User: How can a nanobody grip a mostly helical surface where charged glutamates lie among greasy leucine, isoleucine and methionine side chains? The target is a DinB-like domain-containing protein from Helicobacter.

Target sequence: MPRPTNKSDLLALSQKNYESLLALIEQIPLEQQSTPFEYNERDKALRDVLVHLYEWQILLLRFVRTNLERTSDFVPFLPAPYSFKTYPAMNREIWQKHQSTPLENAKAMLGKSHIECMELIETLPQKELFVKKHYKWCGNTSLGSYCVSATSSHYDWASKCIKKRVRSLKKV

Starting nanobody: QLQLVESGGGLVQAGGSLRLSCTASGSAVLMGWFRQGPGKEREFVAVILRSGGITYYVDSVKGRFTISRDNAKNTLYLQMNSLKSEDTAVYYCAARYSISSPEFYWGKGTRVTVSS

Predicted complex (target, then binder):
């Protein structure tokens, strides 16, 4: 699916992709939902994929909620010391943080962060979401682009990871 | 002053249906239902965004409960079908009016009792 370029499409695609992700997980027998993913060294269980999505949504929410309350000294999207060139180290730290998080908790955590992201998107006007450079703290892009990356596009990535797992189980 | 008033609670036999209503004095971005069963913590049941097209349910009620809202009347609904004894609780209407604050405004609740 192409990346959404307006508020209505972003809301619709994010919801659709979230629901599709959950439906894919339901295709995996409960006993196999904790079996490691053979193709991905970081995200070895369904829990790992879900907490990864959750944590990036928490980054988005903090980024927006903090910066909307400021007129200067804006915080970057990624917390120190990470950048868009070094975020793989941050992703490993997130992975390590959640190794004791049960899958059912990860589902609930993602459900909550998903609702908060949809609330954020629905609350903001189309102009504030999709006009590039509308917010100085978004640099040369739009806030909507950050939202897409944390929701609709990120769910698409997660579904692709899980589809590979579903196909792997059927080959046995 | 923001007010939420629930109605529609009552006694119903297992397998039955009830429809809860909540009238709000203002327009909220997010509205929802929470419930508190005997001796339990208050738990999330369902939420609906202002557009009405985006809804979320706790797994235990999915397929049985339907949340909806009428924005012209500032009214939130919960259609509860195929009720089970574990659905027995005080049901609270909740609303959030600002993305900058996590706080919900709460109604006083309406009691639902599901008998076997």
């Amino acid at each position: 699916m192409p990346r959404p370029t307006n508020k209505s499409d972003l809301l619709a695609l994010s919801q659709k992709n979230y629901e599709s992700l959950l439906a894919l997980i339901e295709q995996i027998p409960l006993e196999q939902q904790s079996t490691p993913f053979e193709y991905n060294e970081r995200d070895k269980a369904l829990r790992d994929v879900l907490v990864h999505l959750y944590e990036w949504q928490i980054l988005l929410l903090r980024f927006v909620r903090t910066n909307l309350e400021r007129t200067s000294d804006f915080v970057p999207f990624l917390p120190a010391p990470y950048s868009f060139k070094t975020y793989p180290a941050m992703n490993r730290e997130i992975w390590q943080k959640h190794q004791s998080t049960p899958l059912e908790n990860a589902k609930a955590m993602l459900g909550k962060s998903h609702i908060e992201c949809m609330e954020l998107i629905e609350t903001l006007p189309q102009k504030e979401l999709f006009v590039k450079k509308h917010y100085k703290w978004c640099g040369n892009t739009s806030l909507g682009s950050y939202c897409v990356s944390a929701t609709s596009s990120h769910y698409d990535w997660a579904s692709k990871c899980i589809k590979k797992r579903v196909r792997s189980l059927k080959k046995v | 002053q923001l007010q939420l008033v629930e109605s529609g609670g009552g006694l119903v036999q297992a397998g039955g249906s009830l429809r809860l209503s909540c009238t709000a004095s203002g327009s909220a971005v997010l509205m929802g239902w929470f419930r508190q069963g005997p001796g339990k913590e208050r738990e999330f049941v369902a939420v609906i965004l202002r557009s009405g097209g985006i809804t979320y349910y706790v797994d235990s009620v999915k397929g049985r409960f339907t949340i909806s809202r009428d924005n012209a009347k500032n009214t939130l609904y919960l259609q509860m079908n195929s009720l089970k004894s574990e659905d027995t609780a005080v049901y609270y209407c909740a609303a959030r009016y600002s993305i900058s604050s996590p706080e919900f405004y709460w109604g006083k609740g309406t009691r639902v009792t599901v008998s076997s």

Advisor: It has to cover the nonpolar patches while offering partners to any polar groups it takes out of water. Every structure and binding effect here is a computed prediction, not an experimental finding. Numbering runs sequentially along each chain and follows no antibody scheme.

User: What does I99W do in the binder's CDR3 loop?

Advisor: It is predicted to be severely damaging. Ile99 rests against target Glu119, Leu120 and Thr123, and makes a backbone hydrogen bond to target Arg65. With tryptophan, no reliable binding arrangement emerges, perhaps because the broad ring cannot fit where the branched isoleucine does. Ile99 stays.

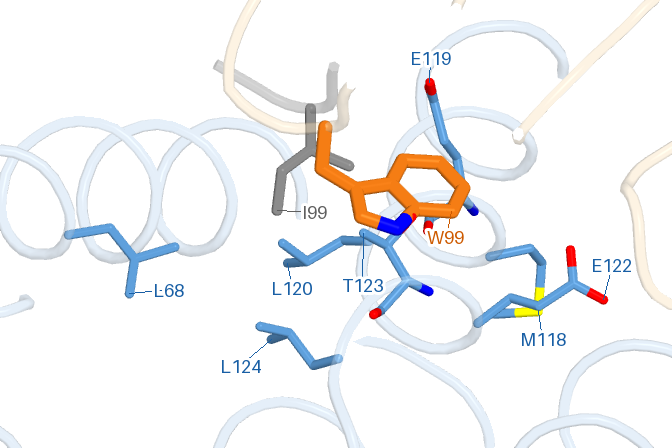
I99W overlaid on the earlier pose, with the old side chain gray, the new one orange and target residues, including Glu119, Leu120 and Thr123, blue. In every panel, a dashed line is a polar contact in that particular model; some don't hold up in repeat predictions, and the text doesn't count them.

User: And L49K, in CDR2?

Advisor: This variant is expected to be a much weaker binder, so leucine remains. Leu49 lies against target Met118, Glu119 and Glu122, whereas the lysine variant cannot be placed with confidence. Nearby acids might seem to invite a positive charge, but nonpolar coverage probably matters more here.

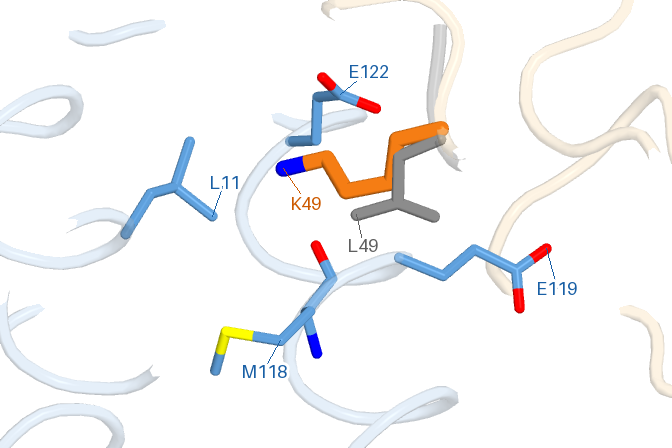
L49K overlaid on the earlier pose, beside target Met118, Glu119 and Glu122.

User: How does I54F fare, further along that loop?

Advisor: It is predicted to be damaging and is dropped. Ile54 touches target Leu11 and Met118. Phenylalanine is also hydrophobic, but its complex is too uncertain for contacts to explain the loss.

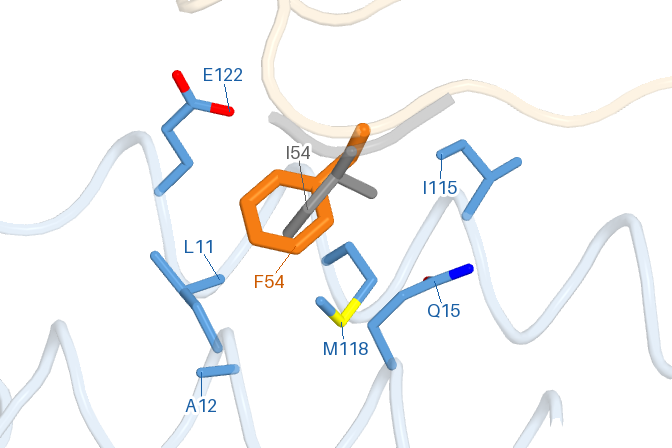
I54F with target Leu11, Gln15 and Met118.

User: What about L49A?

Advisor: A much weaker binder is expected, and the starting design stands. No dependable pose is found. Alanine is probably too short to cover target Met118, Glu119 and Glu122 as leucine does, suggesting that size matters alongside nonpolar character.

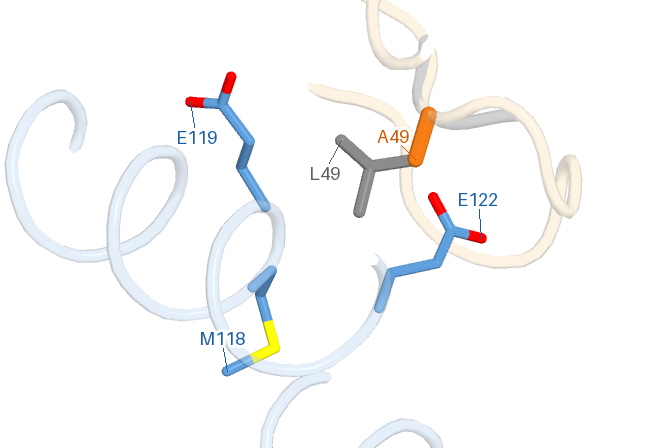
L49A overlaid on the earlier pose, near target Met118, Glu119 and Glu122.

User: What happens with R96K in CDR3?

Advisor: The replacement is predicted to be highly damaging. Arg96 forms a salt bridge with target Glu119, while the lysine variant has no convincing placement. Both carry a positive charge, so arginine's reach and forked hydrogen-bonding tip may be what counts. Arginine is retained.

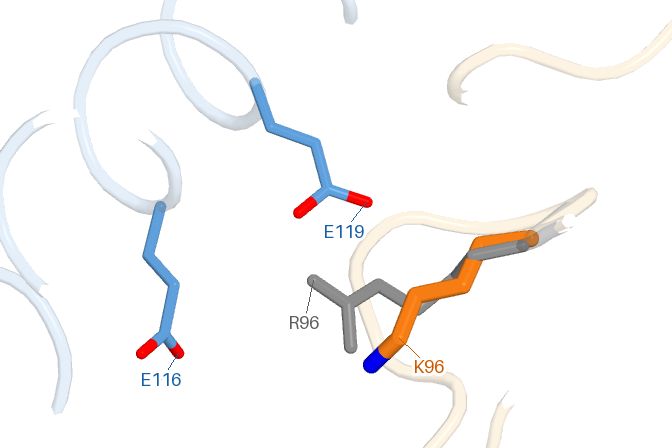
R96K overlaid on the earlier pose, with target Glu116 and Glu119.

User: And L30S, in CDR1?

Advisor: This is predicted to be advantageous. Leu30 only leans on target Glu119; serine keeps that contact and adds a hydrogen bond, although binder Ile99 stops touching the same glutamate. A small hydroxyl-bearing side chain plausibly suits the carboxylate better than a hydrocarbon does. This becomes the best design so far.

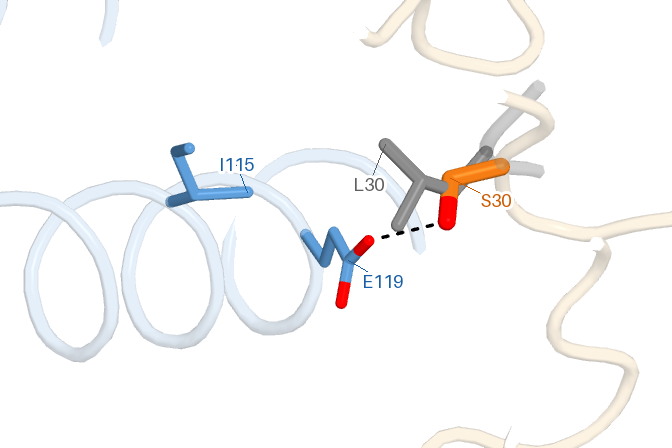
L30S with target Ile115 and Glu119.

User: On that background, what does I99M do?

Advisor: It is expected to give a far weaker binder and is discarded. Ile99 now nestles among target Leu68, Leu120, Thr123 and Leu124, keeping its backbone bond to Arg65. Methionine leaves the pose uncertain. Together with the tryptophan trial, this suggests that isoleucine's compact shape matters beyond its hydrophobicity.

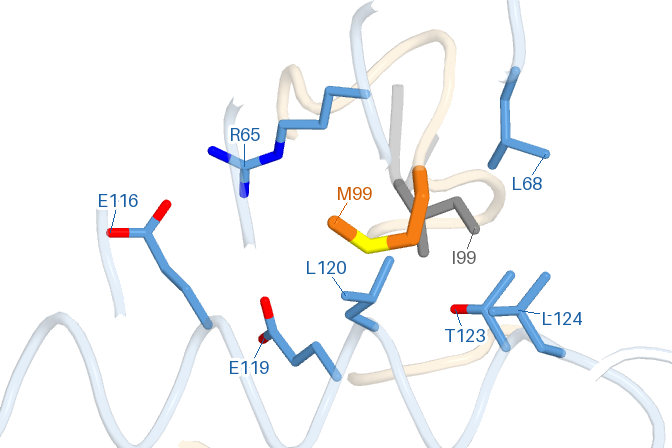
I99M among target Leu68, Leu120, Thr123 and Leu124.

User: How about I54Y?

Advisor: A much stronger binder is expected. In the best design so far, Ile54 reaches only target Leu11, while tyrosine spans Leu11, Gln15 and Met118. The gain comes despite binder Phe44 losing target Ile115 and binder Ile99 losing target Leu120.

Since phenylalanine fared poorly, the hydroxyl may help at this partly polar patch. However, no hydrogen bond is modelled for it, and that earlier trial lacked Ser30. Tyr54 is carried forward with Ser30.

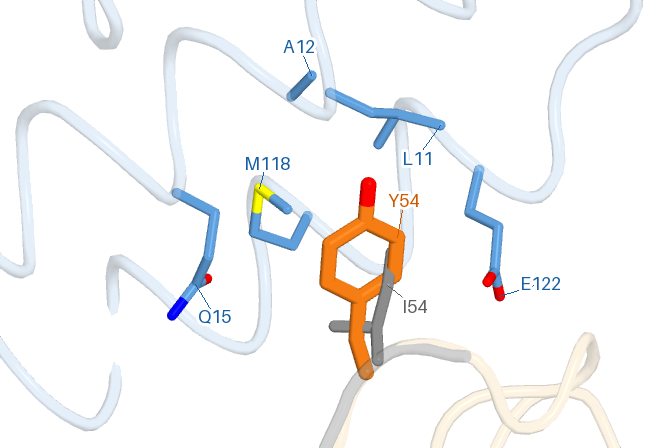
I54Y with target Leu11, Gln15 and Met118.

User: What does Y56P do, at the edge of CDR2?

Advisor: It is predicted to be very damaging, so Tyr56 stays. The tyrosine hydrogen-bonds to target Gln15 and lies across Gln15, His114 and Ile115. Proline yields no trustworthy complex; it removes the aromatic ring and hydroxyl, and may also distort the backbone.

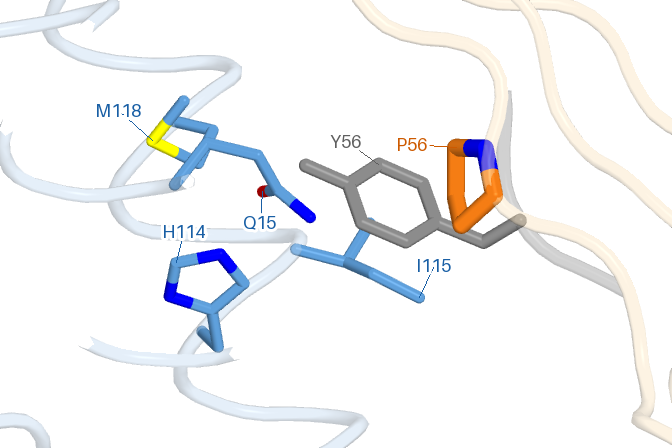
Y56P with target Gln15, His114 and Ile115.

User: And S100E, in CDR3?

Advisor: It is predicted to be tolerated, with essentially no change. Ser100 touches and hydrogen-bonds to target Glu69. Glutamate loses the bond but contacts both Leu68 and Glu69 on the target. The added contact may offset the lost bond and the neighboring like charges. It is not adopted.

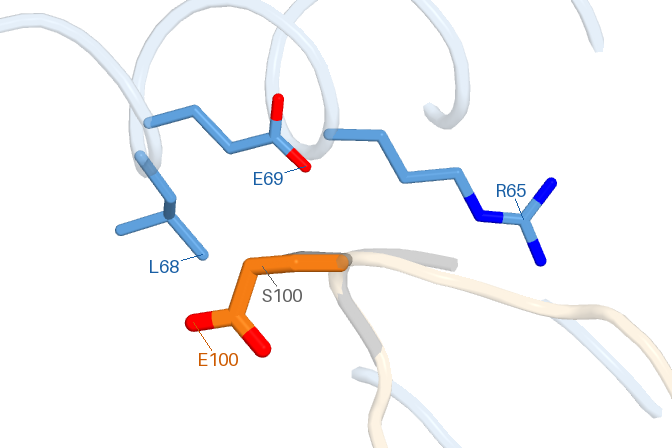
S100E with target Arg65, Leu68 and Glu69.

User: What comes of Y56N?

Advisor: The variant is expected to be a far weaker binder and is set aside. Its placement is unreliable. Asparagine can form hydrogen bonds but, like proline, probably cannot replace tyrosine's broad coverage of target Gln15, His114 and Ile115.

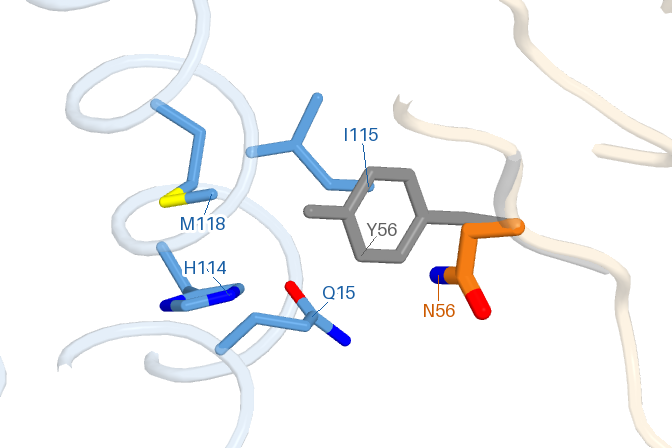
Y56N overlaid on the earlier pose, beside target Gln15, His114 and Ile115.

User: How does P102Y fare in CDR3?

Advisor: It is predicted to be strongly damaging. Both proline and tyrosine touch target Arg65, so the contacts do not explain the result. Proline's rigidity may help shape the loop, and it is kept.

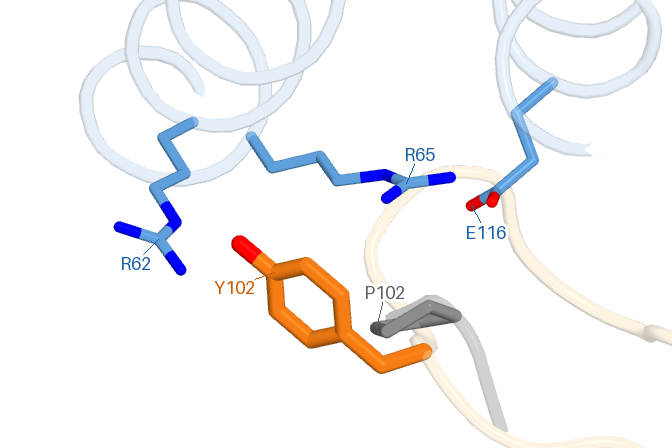
P102Y with target Arg62, Arg65 and Glu116.

User: What about S100L?

Advisor: This replacement is predicted to be advantageous. Leucine gives up serine's hydrogen bond to target Glu69 and rests against Leu68 and Glu69. Glutamate reaches the same pair, so leucine's advantage may be making that contact without a negative charge.

Elsewhere, binder Tyr56 gains a hydrogen bond to target His114, and binder Ile99 trades target Leu68 for Leu120. Binder Val29 and Val47 lose touch with target Thr123 and Ile115, respectively. Leu100 joins the best design so far.

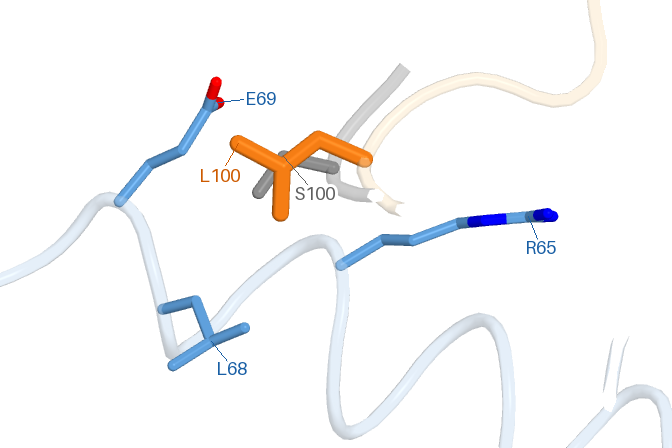
S100L with target Arg65, Leu68 and Glu69.

User: And V29Q, in CDR1?

Advisor: It is expected to make a much weaker binder and is not kept. Val29 touches only target Glu119; glutamine adds a hydrogen bond to that residue's backbone and reaches Thr123. Binder Val47 and Leu49 also gain contact with target Ile115, and binder Tyr56 with target Gly111.

However, hydrogen bonds disappear between binder Arg50 and target Glu122, and between binder Tyr56 and target Gln15. Binder Ser30 also fits less closely against Glu119. These losses may outweigh the gains.

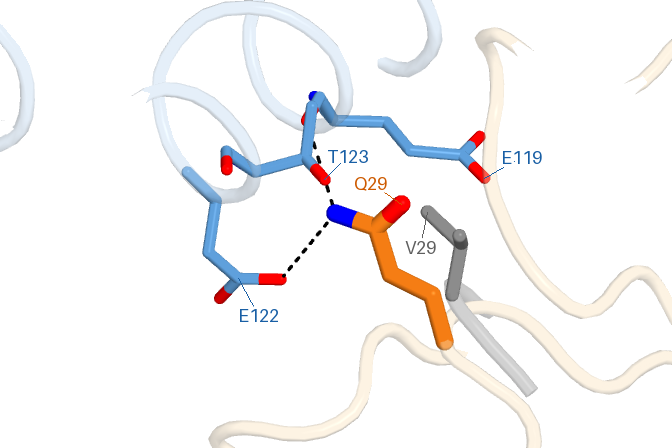
V29Q with target Glu119, Glu122 and Thr123.

User: What does V29L do?

Advisor: It is predicted to be tolerated, with no clear benefit. Leucine keeps valine's contact with target Glu119 and adds Thr123, while binder Ser30 exchanges close packing against Glu119 for a backbone hydrogen bond. The changes appear to balance, and valine stays.

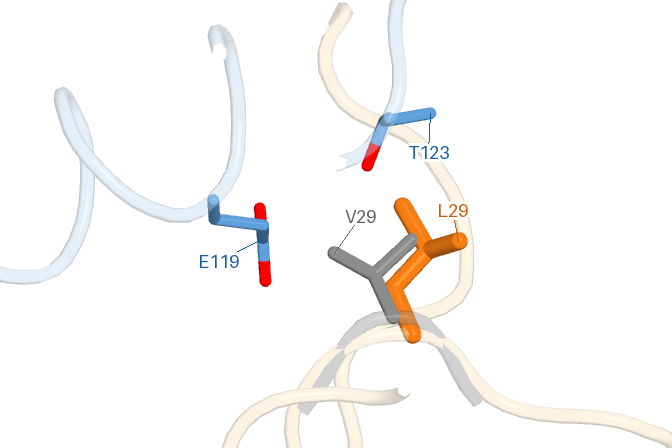
V29L with target Glu119 and Thr123.

User: Which design is best overall?

Advisor: The one carrying L30S, I54Y and S100L. It is expected to be a much stronger binder than the starting nanobody, and its interface is modelled with confidence.

Final sequence: QLQLVESGGGLVQAGGSLRLSCTASGSAVSMGWFRQGPGKEREFVAVILRSGGYTYYVDSVKGRFTISRDNAKNTLYLQMNSLKSEDTAVYYCAARYSILSPEFYWGKGTRVTVSS

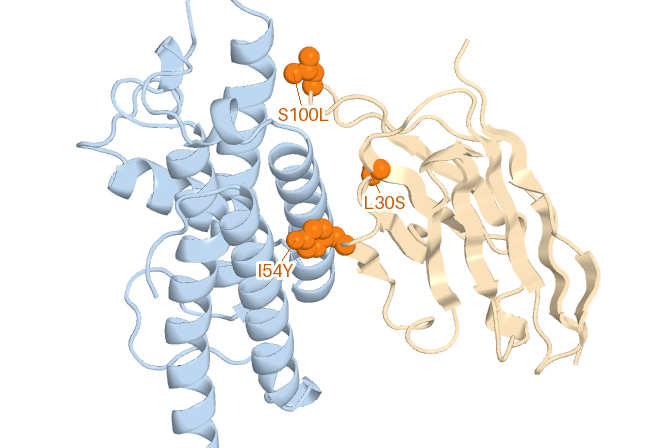
The whole final complex, with the target pale blue, the binder pale orange and the L30S, I54Y and S100L side chains as orange spheres.

User: So what does this target want from a binder?

Advisor: The predictions favor polar partners for target Glu119: arginine at binder position 96 and serine at 30. Binder Arg50 and Ser51 hydrogen-bond to target Glu122, though no trial varies them.

Around these, the predictions favor well-fitted aliphatic side chains: binder Leu49 by target Met118, binder Ile99 against target Leu120, Thr123 and Leu124, and binder Leu100 by target Leu68. Tyrosines suit binder positions 54 and 56, together covering target Leu11, Gln15, His114, Ile115 and Met118. Binder position 29 accepts valine or leucine, and 102 prefers proline to tyrosine.

They disfavor lysine or alanine at 49, glutamine at 29 and losing the aromatic ring at 56. They also caution against assuming that similar chemistry is enough, as with lysine at 96, phenylalanine at 54, or methionine or tryptophan at 99.